Interviewer: The target is a ribosomal protein eL8/eL30/eS12/Gadd45 domain-containing protein from Bacillota: MQKLLNMLGLCARAGRLTTGEKACLDKIRSGGAYVALLDGASAKNAVKSITDACTYHEVPLIRTPEYALGDAIGKPGRMACVVTDEGFAKSIIKIYQSI

The starting design is a 92-residue minibinder: SNLPEDMKEKARKSIERLRKAVESNDFDEALDIVGKFKVGVIGKVGAYDPDVSKKYRNLMADVREKIKEDPESAKEAFNEMIKYIEELLASN

The two are predicted to dock like this:
Amino acid sequence: MQKLLNMLGLCARAGRLTTGEKACLDKIRSGGAYVALLDGASAKNAVKSITDACTYHEVPLIRTPEYALGDAIGKPGRMACVVTDEGFAKSIIKIYQSI
Amino acid sequence: SNLPEDMKEKARKSIERLRKAVESNDFDEALDIVGKFKVGVIGKVGAYDPDVSKKYRNLMADVREKIKEDPESAKEAFNEMIKYIEELLASN
Repeated sequence: MQKLLNMLGLCARAGRLTTGEKACLDKIRSGGAYVALLDGASAKNAVKSITDACTYHEVPLIRTPEYALGDAIGKPGRMACVVTDEGFAKSIIKIYQSI
Repeated sequence: SNLPEDMKEKARKSIERLRKAVESNDFDEALDIVGKFKVGVIGKVGAYDPDVSKKYRNLMADVREKIKEDPESAKEAFNEMIKYIEELLASN
């Protein structure tokens, strides 16, 4: 998990990450998201909205440990993000699949 | 939660590939297939039901352990994973 969170931080610094629930939904719906991440502490309504959008638009979905997402991307308290770069997304998914 | 029928159909095709990999002791391919379910069907159902994510994580840990022991134990562990995935598809 720590390797995944470190990669997510690199992705954020490279400007290849969108955060905020509304912005994430817009990216998922438009085809601009290659993977979505939800913090384990995300509220039920946000979980439902993001998960339903990922299901419909065939976007891979990853859950992080509680309160780990915002710290990893340098935006404490953020509960959702999407990766907008295919290369970063493939690396993150590969790490997650091996855990 | 309700899964789209096309997602369930893709999952059934992946289960068939998984069965074939398990039957031929291709455990690298089997691990790749079950790993992809984590961001697919399991990931989607598990977002609503943490017990699904927890159960799948335990099944993943068991297959990784059994691969190190012997092929017959590994096949049994993968078959339990297949059974669980099929149950989730039937109820979602």

How does it sit?

Designer: All structures and binding effects here are computed, not measured. The binder's second helix supplies most contacts: V39 rests against target P60, I93 and Y96, with K38, K44, A47 and Y48 also engaged. Helix 1 meets target T55 and E58, and helix 3 reaches the target's C-terminal end.

Interviewer: How do M7A, K10R and Y48N together change affinity?

Designer: They probably lower it. Binder M7 originally touches target T55, K10 pairs with target E58, and Y48 lies against target K48 and T51 while hydrogen-bonding to D52. The candidate has no reliable pose, and no single mutation can be blamed.

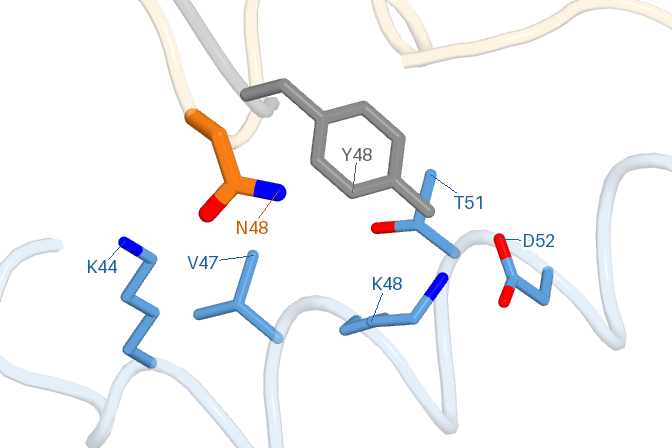
Y48N near target K48, T51 and D52, with the old side chain gray, the new one orange and target residues blue. Only one of the repeated predictions is pictured each time, with dashes for its possible hydrogen bonds; some don't hold up in repeat predictions, and the text doesn't count them.

Interviewer: What happens to binding in the K38Y variant?

Designer: It likely falls sharply. The lysine lies along target Y96 and hydrogen-bonds to the backbone of Y96 and I99. A rigid ring may be unable to do all that, though its placement is uncertain.

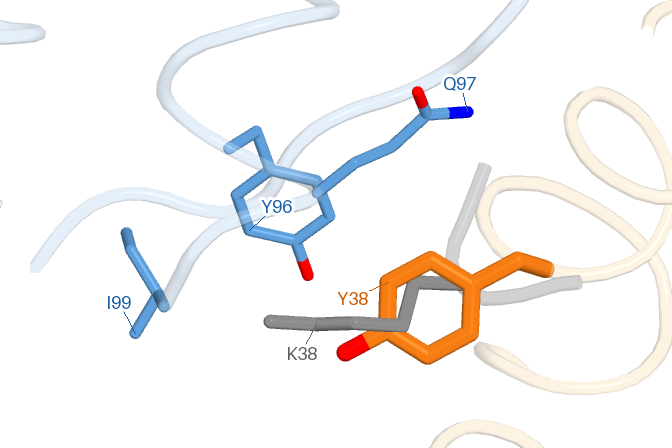
K38Y beside target Y96, Q97 and I99.

Interviewer: Is the candidate with V39R, G43E and Y48D an improvement over the running best?

Designer: No, it's a large predicted step backward, with no dependable pose. Charges replace the valine on the hydrophobic patch, a glycine grazing target L61, and the tyrosine bonded to target D52. Burying charge could be costly, but the effects can't be separated.

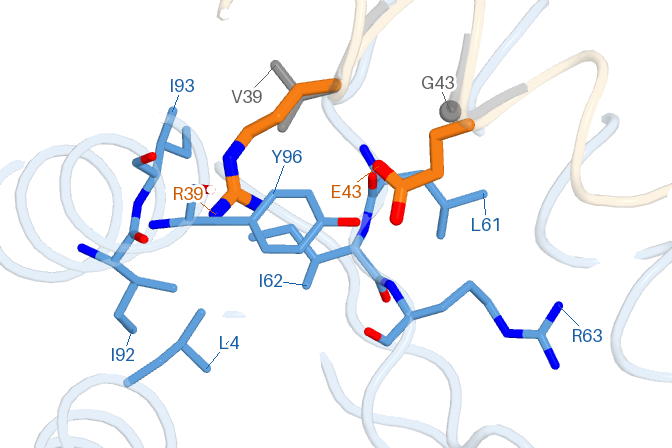
V39R and G43E overlaid on the earlier pose, near target L61, I93 and Y96.

Interviewer: Does R64I cost us anything in binding?

Designer: Yes, a great deal is predicted to be lost. From helix 3, the arginine hydrogen-bonds to the backbone of target Q97 and S98. Isoleucine's side chain cannot, and no convincing pose emerges.

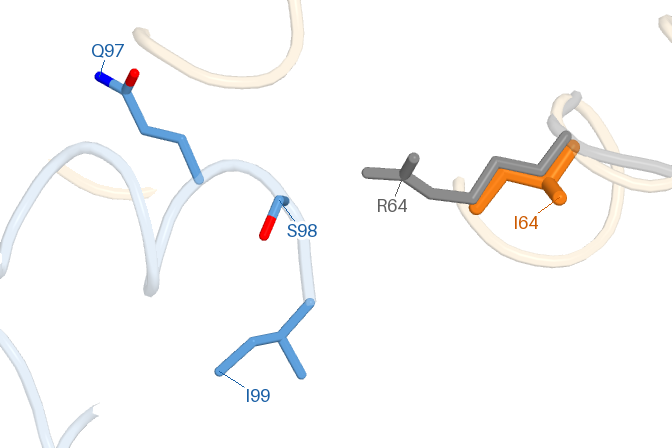
R64I overlaid on the earlier pose, near target Q97 and S98.

Interviewer: Verdict on R64S?

Designer: Strongly detrimental in the prediction, again without a settled pose. Serine can hydrogen-bond, but is presumably too short to reach that backbone.

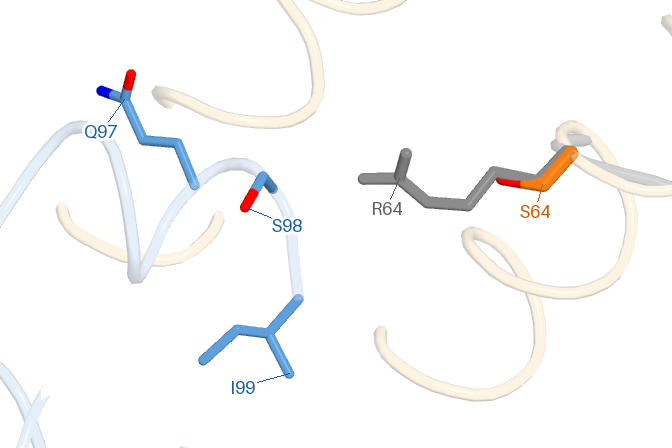
R64S overlaid on the earlier pose, near target Q97 and S98.

Interviewer: How does M7K change affinity?

Designer: It probably lowers it greatly. Methionine in helix 1 leans on target T55, and the lysine candidate can't be placed reliably. Despite target E58 nearby, this spot may prefer a nonpolar side chain.

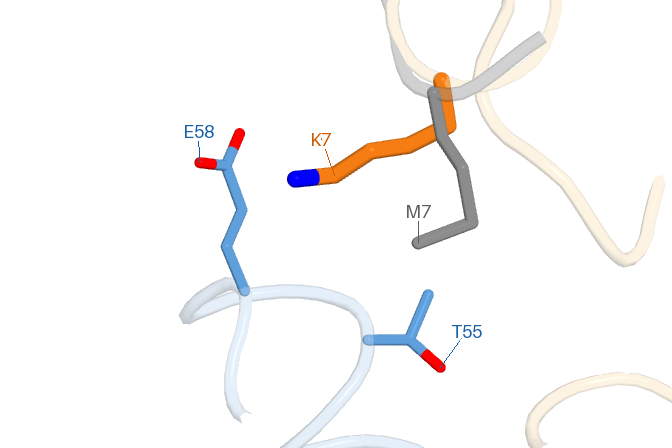
M7K overlaid on the earlier pose, near target T55 and E58.

Interviewer: What happens to binding with K38R?

Designer: It likely goes down, and the pose becomes uncertain. The charge is preserved, which suggests that lysine's compact tip matters for meeting the backbone of target Y96 and I99.

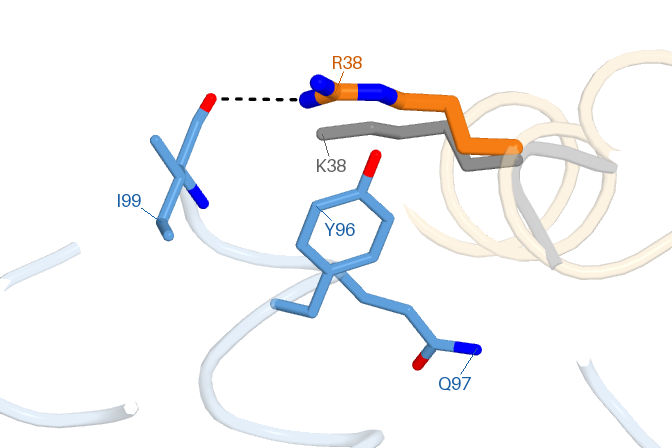
K38R beside target Y96 and I99.

Interviewer: Does R64L improve on the running best?

Designer: No, it's modelled as a big step backward, with no trustworthy pose. Leucine, like isoleucine and serine, lacks arginine's long-reaching hydrogen-bond donors, a plausible common cause.

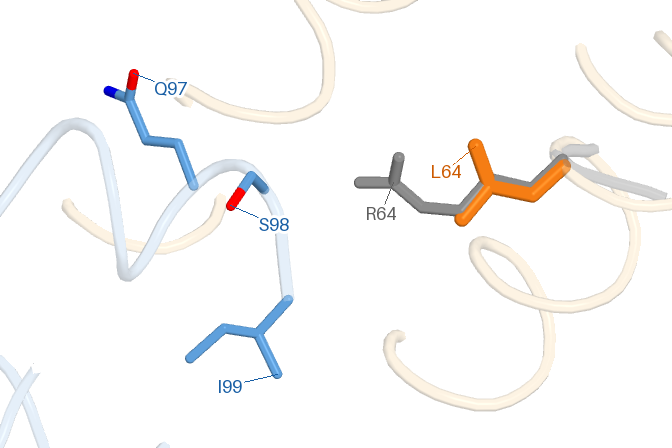
R64L overlaid on the earlier pose, near target Q97 and S98.

Interviewer: Does D6R cost us any binding?

Designer: No, it's predicted to gain, and becomes the running best. The aspartate in helix 1 sits near the likewise negative target E58. Arginine turns that likely repulsion into a salt bridge. Binder V39 and Y48 also gain hydrogen bonds to the backbone of target L61 and K48, respectively, while R64 loses its bond to target S98.

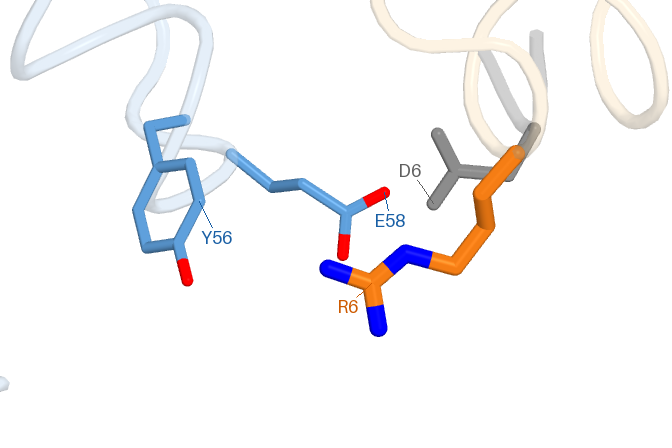
D6R beside target Y56 and E58.

Interviewer: Verdict on K44E?

Designer: Detrimental, as computed. The lysine contacts target C54 and T55 and bonds to the V59 backbone, whereas glutamate engages only T55. It presumably can't replace lysine as a donor. Among other shifts, binder V39 loses contact with target P60 and its backbone bond to L61.

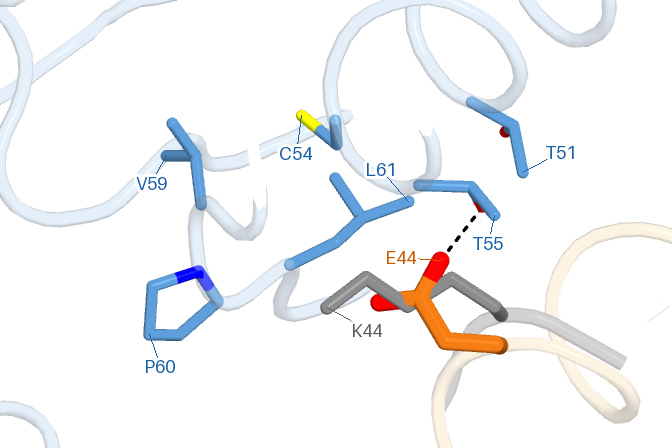
K44E near target C54, T55 and V59.

Interviewer: How does A47K change affinity?

Designer: It probably lowers it steeply. Alanine nestles against target T51, and its backbone bonds to target R63. Lysine yields no reliable pose, perhaps through crowding or repulsion from that arginine.

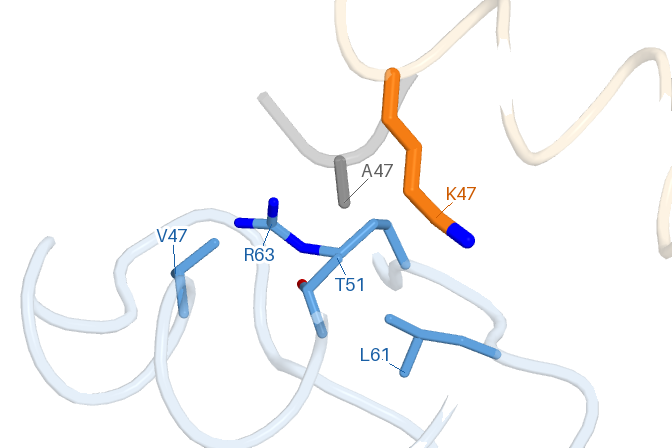
A47K near target T51 and R63.

Interviewer: What happens to binding with S53L?

Designer: It likely goes up, so the mutation joins D6R in the running best. The serine in helix 3 has no lasting target contact, while leucine rests against target R63, whose hydrocarbon stem may suit it. Binder Y48 gives up its bond to the target K48 backbone.

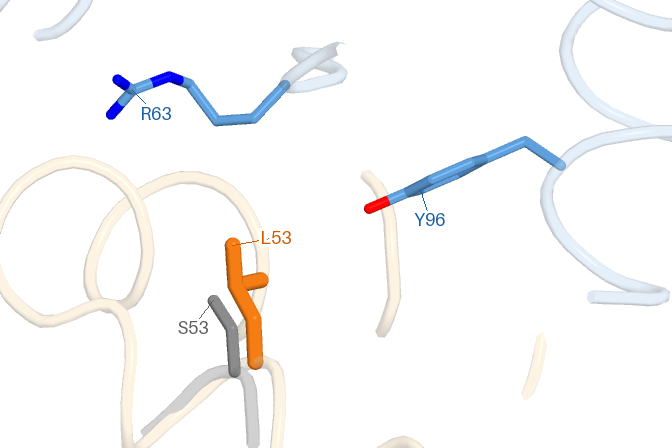
S53L near target R63 and Y96.

Interviewer: Is K38Y an improvement on this running best?

Designer: No, it's a large predicted setback. Tyrosine touches and hydrogen-bonds to target Y96, but lysine's bond to the I99 backbone is gone. Engaging Y96 alone appears insufficient.

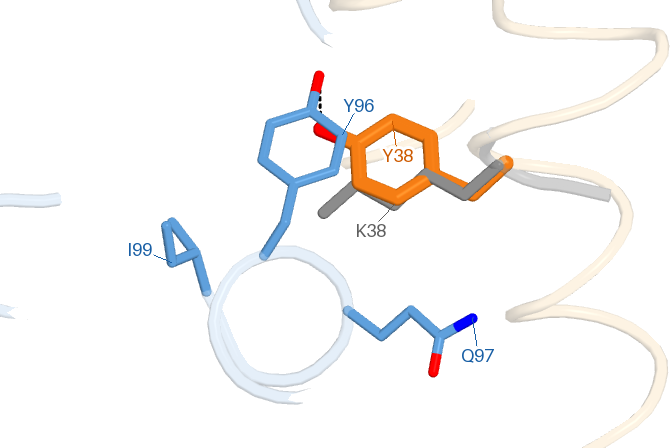
K38Y beside target Y96, Q97 and I99.

Interviewer: Do R6S, K36R and V39R together cost us anything?

Designer: Yes, a heavy loss of binding is expected, and no clear pose remains. They remove the arginine paired with target E58, alter a lysine skimming target Q97, and put charge on the hydrophobic patch. V39R is again a suspect, but is never isolated.

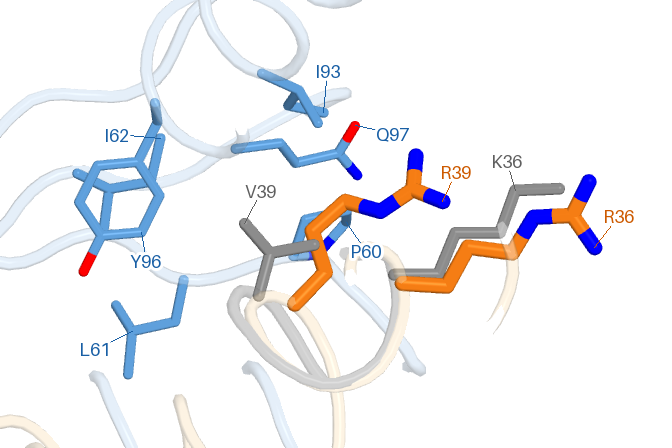
V39R and K36R overlaid on the earlier pose, near target P60, I93, Y96 and Q97.

Interviewer: Verdict on R6N, G43I and R57F?

Designer: Predicted to be detrimental. Asparagine reduces the salt bridge with target E58 to a hydrogen bond. Isoleucine gains contact with target L61 and Y96, and phenylalanine in helix 3 just brushes I99. Meanwhile binder V39 loses target I62 and I93, and A47 loses its bond to target R63. Added bulk may displace existing contacts.

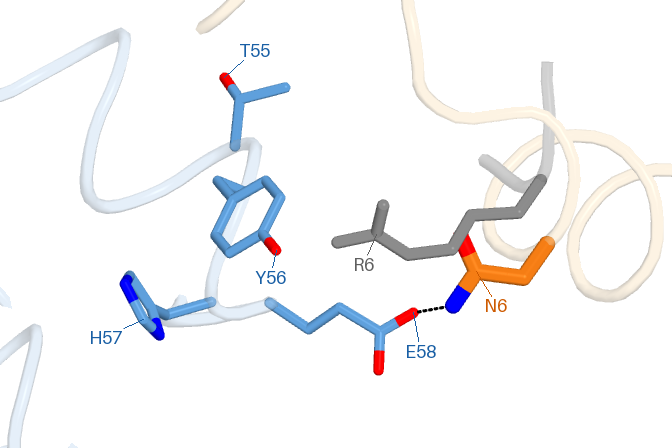
R6N beside target Y56 and E58.

Interviewer: How does K44Y change affinity?

Designer: It probably raises it greatly, and is carried forward. Tyrosine keeps lysine's contacts with target C54, T55 and L61 and the bond to the V59 backbone, while trading contact with T51 for V59. Binder M7 also regains target T55. The ring plausibly covers this surface better while still offering a donor.

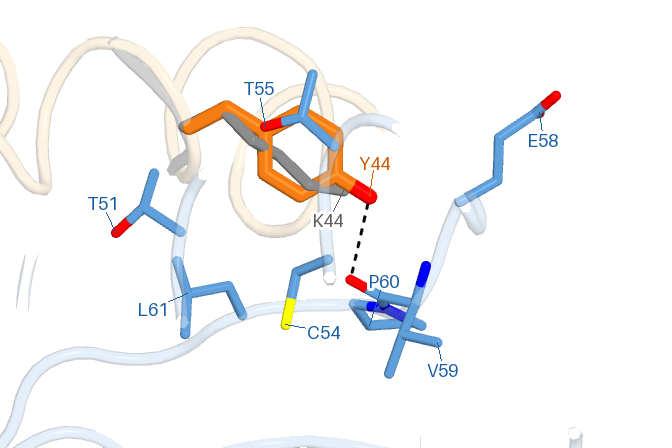
K44Y among target C54, T55, V59 and L61.

Interviewer: What happens to binding with P4T, Y44L and Y48F?

Designer: It likely drops a long way. Binder position 4, in a loop, still touches target T55. Leucine loses target V59, backbone bond included, and phenylalanine loses the bond to target D52. That suggests the tyrosine hydroxyls matter, though the mutations come together, and binder L53 and R64 also lose contacts with target R63 and Q97.

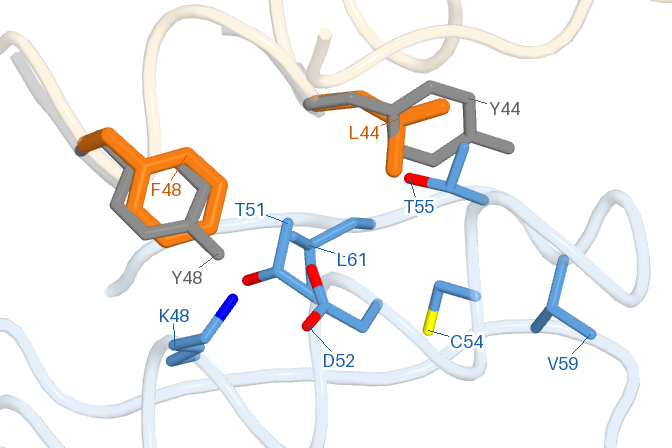
Y44L and Y48F near target D52, T55 and V59.

Interviewer: Is the candidate with K36E, G40R and K54E an improvement over the running best?

Designer: Yes, a predicted improvement, and all are kept. Where glycine in helix 2 makes no steady contact, R40 bonds to the target E58 backbone and lies against P60. Binder position 36 still only skims target Q97, and 54, in helix 3, has no stable contact either way. R40 offers a visible explanation, but can't be given sole credit.

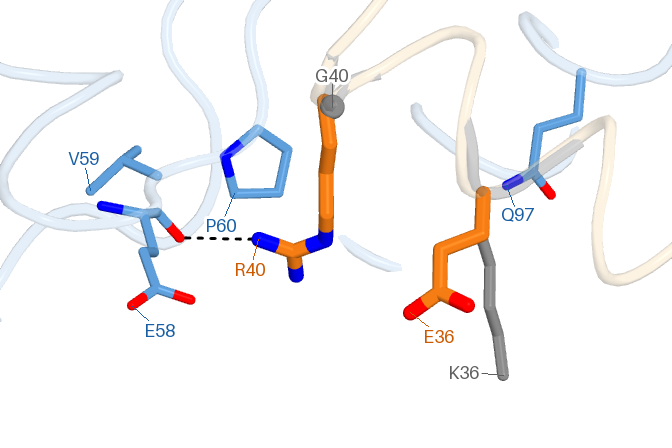
G40R and K36E near target E58, P60 and Q97.

Interviewer: Which design is best overall?

Designer: That candidate, carrying D6R, K36E, G40R, K44Y, S53L and K54E. It has a confidently modelled interface and is predicted to bind far better than the start: SNLPERMKEKARKSIERLRKAVESNDFDEALDIVGEFKVRVIGYVGAYDPDVLEKYRNLMADVREKIKEDPESAKEAFNEMIKYIEELLASN

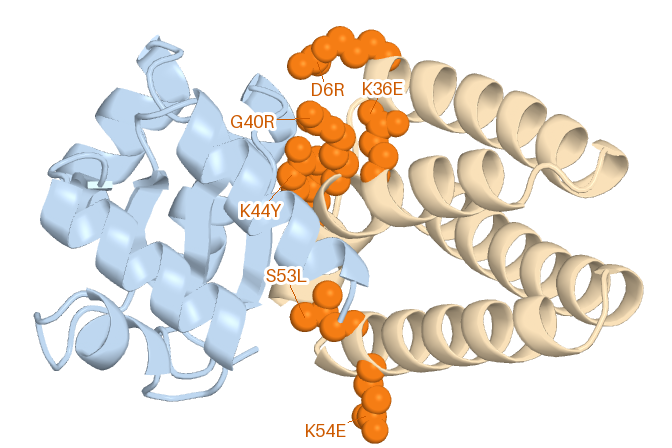
The final complex, with the target pale blue, the binder pale orange and side chains that differ from the start as orange spheres.

Interviewer: What does this target want from a binder?

Designer: The predictions favor a nonpolar center ringed by hydrogen-bond donors. On helix 2, that means valine at 39 against target P60, I62, I93 and Y96, a small residue at 47, and tyrosines at 44 and 48 that both cover surface and hydrogen-bond. The evidence for 39 and 48 comes only from contacts and combined mutations.

They also favor binder K38 and R64 for the target's C-terminal backbone, positive side chains around target E58, most clearly at binder position 6, and nonpolar M7 and L53 against target T55 and R63. They disfavor acids at binder positions 6 and 44, lysine at 7 or 47, shorter side chains at 64, and tyrosine or even arginine at 38.